Redesigning the VH and VL contacts of an antibody against an Immunity protein 35 domain-containing protein

The target was an Immunity protein 35 domain-containing protein, and the binder was an antibody Fv made of a VH and a VL domain.

Target sequence: MDQDIVMRARVMLLSANRRVVRGVEGLWIYRILTRVEPEAYGSKLAYVLVEASTSPLVRDLPERRMALLDEAVAVATALSPANPFRDKVLARALAAKRRELEGPPSAS
Starting Fv: VH: QVQLQQSGAELVKPGASVKLSCKASGYTSTDRYVYWVKQRPGQGLEWIGEIDTYDGKTNFNEKFKSKATLTVDKSSSTAYMQLSSLTSEDSAVYYCTRGFTRGYWGQGTLVTVSA VL: DIQMTQSPASLSVSVGETVTITCRASENVDGDLAWYQQKQGKSPQLLVYAARNLADGVPSRFSGSGSGTQYSLKINSLQSEDFGSYYCQHVYKPPFTFGGGTKLEIK

Residues were numbered sequentially along each chain. All structures were modelled, and whether a substitution helped, hurt or left binding unchanged was likewise computed, not measured.

The site on the target combined greasy and charged patches. Pro56, Leu57 and Leu61 offered hydrophobic surface, Arg18 and Arg59 carried positive charge, and Glu25 and Asp60 carried negative charge. Pro104 lay in a loop near the end of the chain. In the starting model, VH covered Arg59, Asp60 and Pro104, VL covered Arg18 and Val24, and the two domains met over Pro56 and Leu57. Each design below was compared with the parent, the best design up to that point.

The first design carried VH Y33L and VH F100W. Basically, the pair was predicted to push binding downward, so the parent stayed. In the parent, Tyr33 in CDR-H1 lay against target Arg59, and Phe100 in CDR-H3 lay against target Pro56. The model could not place either new side chain reliably. One likely factor is that Leu has no aromatic ring to set against the Arg59 side chain.

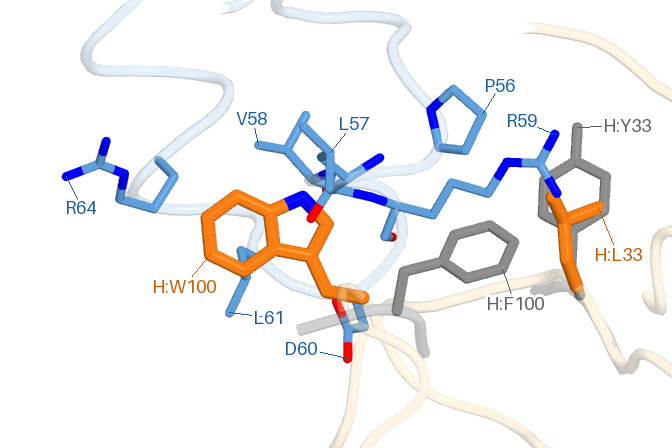
VH Y33L and F100W laid onto the parent's pose, with the old side chains in gray, the new ones in orange and target residues including Pro56 and Arg59 in blue. In every panel, a dashed line is a polar contact in that particular model; the description keeps to bonds found in a majority of the models.

The next design combined VH R102F with VL V91Y. After these substitutions, the binder was expected to show a loss in affinity relative to the parent, which was kept. VH Arg102 had rested on target Leu61 and VL Val91 on target Leu57; neither replacement settled into a dependable position. Phe beside Leu is reasonable chemistry on paper, so the contacts do not explain the result.

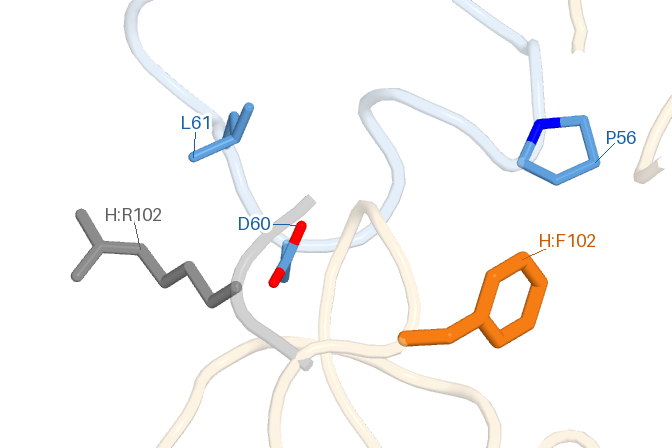
VH R102F laid onto the parent's pose, near target Pro56, Asp60 and Leu61.

Then came VH D31N with VL F96E. If both were made, binding to the target was predicted to be poorer, and the parent remained. VH Asp31 touched target Asp60 despite their matching negative charges, and VL Phe96 covered target Pro56. Asn removed the like charge, yet the pair still lost, with no trustworthy placement for either residue. A plausible reason is that charged Glu suits the nonpolar surface of Pro56 less well than Phe.

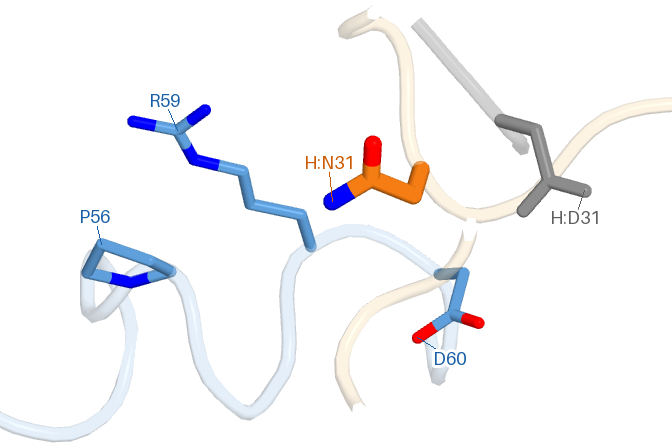
VH D31N laid onto the parent's pose, near target Pro56, Arg59 and Asp60.

The following design joined VH E50Y and VL D30Y. Scored against the target, it gave a predicted loss in affinity and was set aside. In the parent, VH Glu50 formed a salt bridge with target Arg59, and VL Asp30 formed another with target Arg18. The modelled poses of both Tyr residues were uncertain. Tyr is uncharged and can form neither salt bridge, which probably contributed.

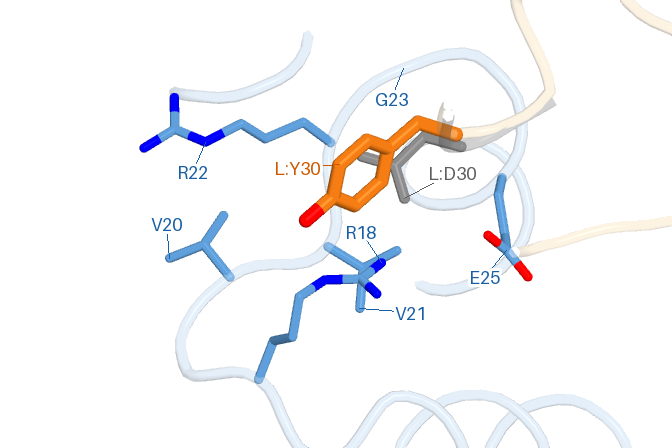
VL D30Y laid onto the parent's pose, near target Arg18, Arg22 and Glu25.

Another design paired VH Y54L with VH G99F. Think of it as a predicted downgrade to binding; the parent was retained. VH Tyr54 in CDR-H2 lay on target Pro104, while Gly99 in CDR-H3 only grazed target Asp60. Neither new side chain could be located with confidence. Leu lacks both the ring and the hydroxyl of Tyr, a possible cause at position 54.

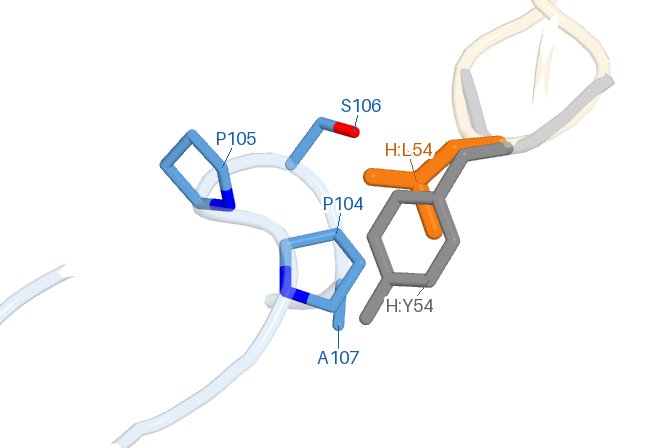
VH Y54L laid onto the parent's pose, near target Pro104, Pro105, Ser106 and Ala107.

VH T101F was then tried with VL G31Y. Basically, this pair too was predicted to push binding downward, leaving the parent in place. VH Thr101 sat against target Leu57 and Leu61, and VL Gly31 made slight contact with target Val24 and Glu25. The positions of the replacements stayed unresolved. Both are far larger than the residues they replaced, so crowding is a reasonable suspicion.

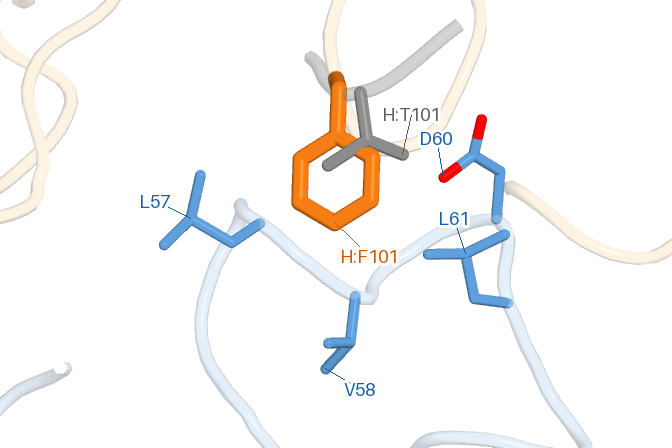
VH T101F laid onto the parent's pose, near target Leu57, Asp60 and Leu61.

Next, the light chain alone was altered, with VL N28K and VL A50L. After the change, the binder was expected to show a loss in affinity relative to the parent, which carried on. VL Asn28 had only light contact with target Arg18 and Glu25, as did Ala50 with Val24 and Leu57. The new side chains had no settled pose. Lys28 would be near both a like and an opposite charge, so the contacts give no clear reason.

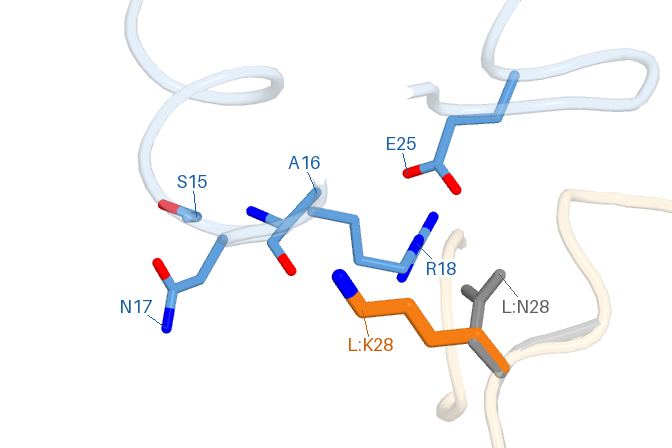
VL N28K laid onto the parent's pose, near target Arg18 and Glu25.

VH Y33G and VL D32I made up the next design. If both were made, binding was predicted to be poorer, and the parent stood. VH Tyr33 had covered target Arg59, and VL Asp32 had touched target Leu57. The altered positions were not modelled dependably. Gly has no side chain to replace Tyr's contact with Arg59, which may account for some of the loss.

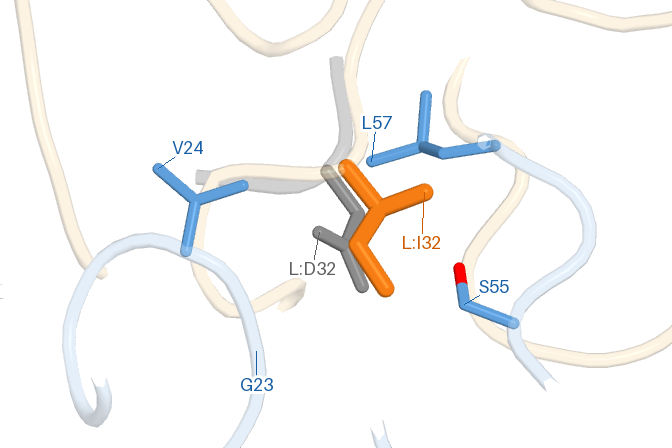
VL D32I laid onto the parent's pose, near target Gly23, Val24, Ser55 and Leu57.

VH Y54F came next, together with VL G31P. Scored against the target, the variant gave a predicted loss in affinity and was not carried forward. VH Tyr54 had lain on target Pro104, and VL Gly31 had brushed Val24 and Glu25. The new contacts could not be assigned reliably. Phe keeps the ring but drops the hydroxyl, so the lost polar group may have mattered, although Pro31 may also share the blame.

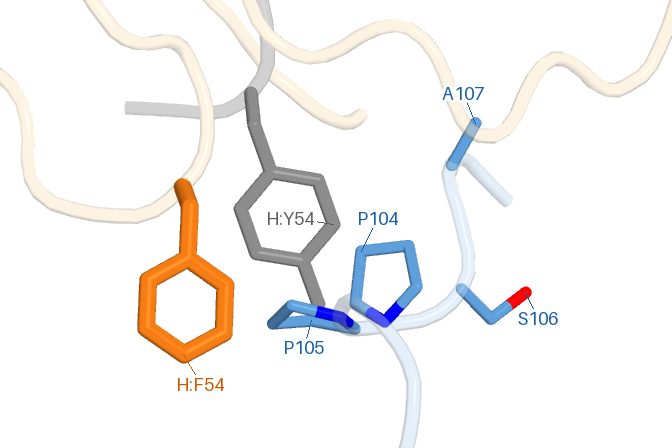
VH Y54F near target Pro104, Pro105, Ser106 and Ala107.

The next design held VH G99N and VL A51I. Think of it as a large predicted upgrade to binding; it became the new parent. VH Gly99 had only skimmed target Asp60, and Asn99 lightly touched Asp60 and Leu61. VL Ala51 had made no lasting contact, whereas Ile51 lay against target Val24. That added hydrophobic contact is a likely contributor, but the two substitutions were never separated.

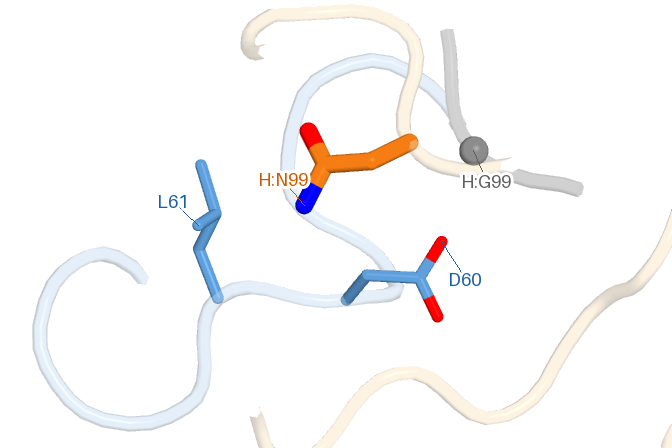
VH G99N near target Asp60 and Leu61.

On this parent, VH Y33L was tried again, now with VH T101A. Basically, the pair was predicted to push binding strongly downward, and it was dropped. Tyr33 had covered target Arg59, and Thr101 had touched Leu57 and Leu61. Neither replacement was placed with confidence. Both new side chains lack the hydroxyl of the originals, and Leu also lacks the ring, so lost polar or aromatic contact is a fair inference.

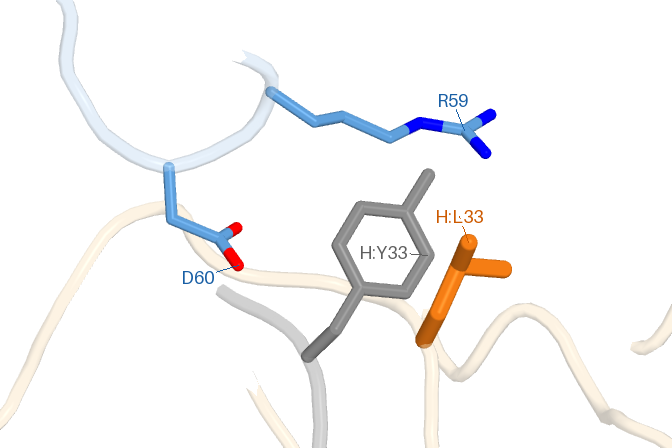
VH Y33L near target Arg59 and Asp60.

VL Y49G and VL N53T followed. After them, the binder was expected to show a gain in affinity over the parent, and it took the parent's place. Neither position had a lasting target contact before or after the change. The contacts therefore offer no explanation, and the gain cannot be assigned to either substitution.

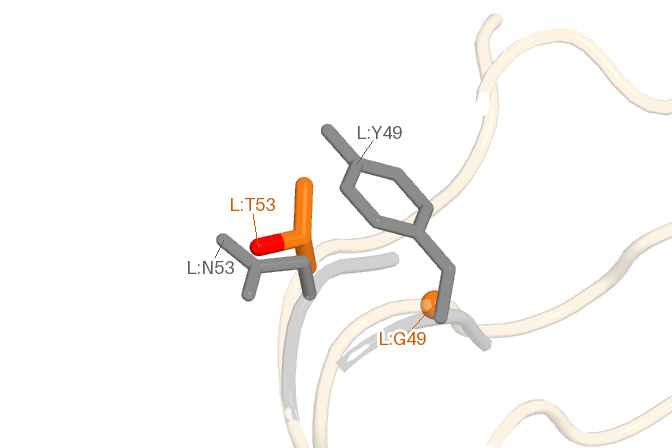
VL Y49G and N53T, with no target residue close enough to be drawn.

VH Y54H and VL G31F were combined next. If both were made, binding was predicted to be much poorer, so the parent was kept. VH Tyr54 had lain on target Pro104 and Ala107, with its side chain hydrogen-bonded to the backbone of Pro105. His54 kept only the Pro104 contact. VL Phe31 found no lasting contact, and neighboring Asp30 lost its backbone hydrogen bonds with Val24 and Glu25. Those combined losses plausibly explain the drop.

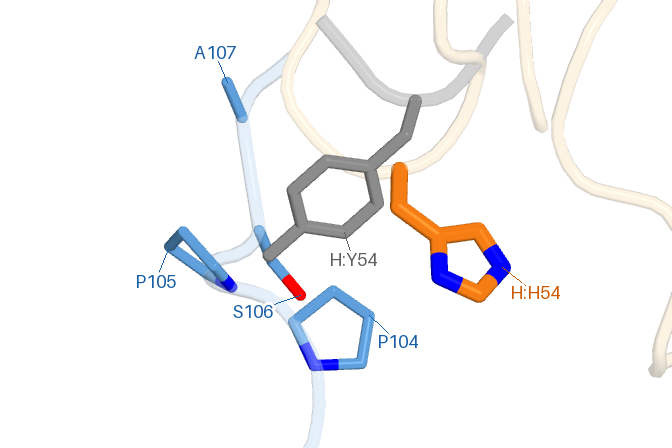
VH Y54H near target Pro104, Pro105, Ser106 and Ala107.

Then VH Y33D was joined with VL F96I. Scored against the target, the variant gave a large predicted loss in affinity, and the parent survived. Tyr33 had covered target Arg59 and Phe96 had covered Pro56; the new residues had no reliable pose. Both substitutions removed an aromatic ring, a likely weakness at these contacts.

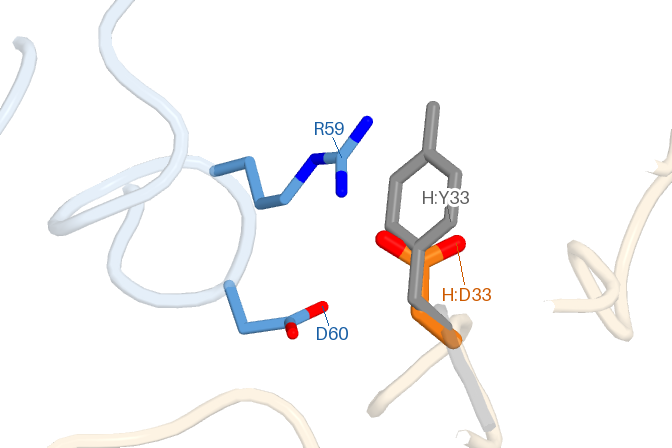
VH Y33D laid onto the parent's pose, near target Arg59 and Asp60.

VH E50D and VL D32Y came together in the next design. Think of the pair as a predicted upgrade to binding; it became the parent. VH Asp50 preserved the salt bridge with target Arg59. VL Asp32 had touched only Leu57, while Tyr32 reached Gly23, Val24, Ser55 and Leu57. VH Phe100 also gained contact with Leu57, though VL Val91 lost its own and VL Asp30 lost its backbone bond with Glu25. The broader Tyr32 contact probably helped, but its share was not isolated.

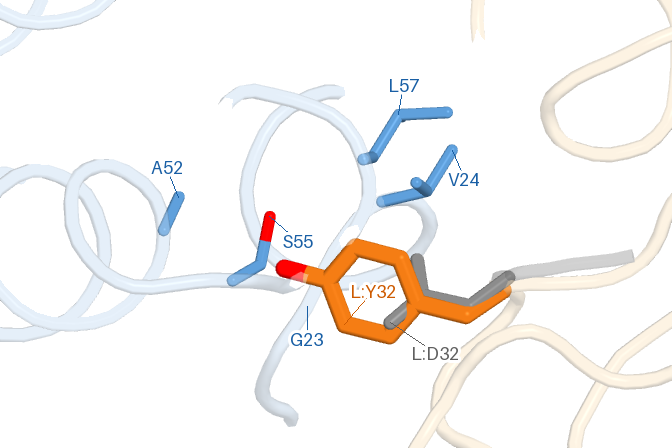
VL D32Y near target Gly23, Val24, Ala52, Ser55 and Leu57.

The last design placed VH Y33F beside VH Y54E. Basically, the two were predicted to push binding sharply downward, and the parent was not replaced. Phe33 kept its contact with target Arg59 and its backbone hydrogen bond to Asp60. Glu54, by contrast, lost Pro104, Ala107 and the bond to the backbone of Pro105, and VL Ala50 lost Val24. The losses centered on position 54 suggest Glu as the main problem, though Phe33 was not tested alone.

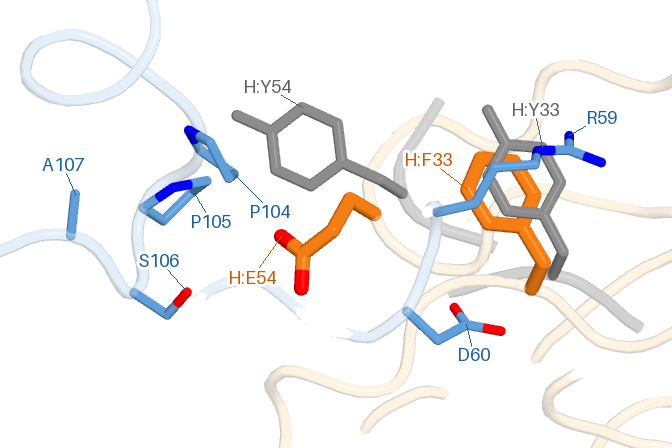
VH Y33F and Y54E near target Arg59, Asp60, Pro104, Pro105 and Ala107.

The best design overall was therefore the one that introduced VH E50D and VL D32Y, which also carried VH G99N and VL A51I, Y49G and N53T. It was predicted to bind far better than the starting Fv.

Final Fv: VH: QVQLQQSGAELVKPGASVKLSCKASGYTSTDRYVYWVKQRPGQGLEWIGDIDTYDGKTNFNEKFKSKATLTVDKSSSTAYMQLSSLTSEDSAVYYCTRNFTRGYWGQGTLVTVSA VL: DIQMTQSPASLSVSVGETVTITCRASENVDGYLAWYQQKQGKSPQLLVGAIRTLADGVPSRFSGSGSGTQYSLKINSLQSEDFGSYYCQHVYKPPFTFGGGTKLEIK

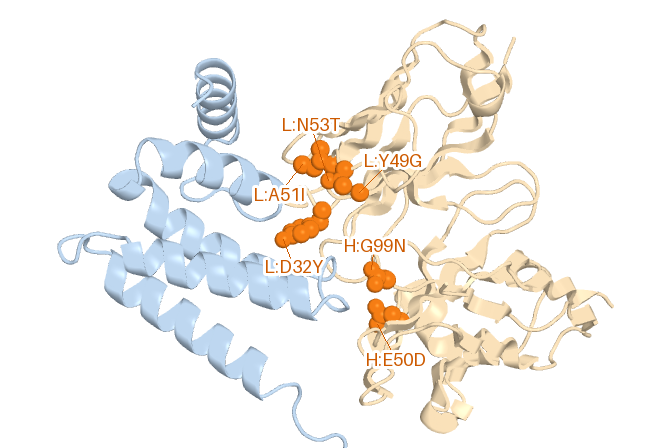
The whole final complex, with the target in pale blue, the binder in pale orange and the side chains that differ from the start as orange spheres.

For this target, the predictions favor an acidic residue at VH 50, where both Glu and Asp paired with Arg59, and Asp at VL 30 facing Arg18. They favor Tyr at VH 33 against Arg59 and Tyr at VH 54 against Pro104 and the backbone of Pro105; every replacement tried at either position belonged to a losing pair. Aromatic residues at VH 100 and VL 96 cover Pro56, and Thr at VH 101 suits the Leu57 and Leu61 region better than the pairs containing Phe or Ala did. On the VL side, Ile51 and Tyr32 appear useful for contact with Val24, with Tyr32 also reaching Leu57. The predictions advise against removing the acids that meet Arg18 and Arg59, placing Glu at VH 54 or VL 96, or replacing VL Gly31, where Tyr, Pro and Phe all appeared in losing pairs. Because every design changed two residues at once, these remain leanings, not proven single-residue effects, and the benefit linked to VL 49 and 53 remains unexplained.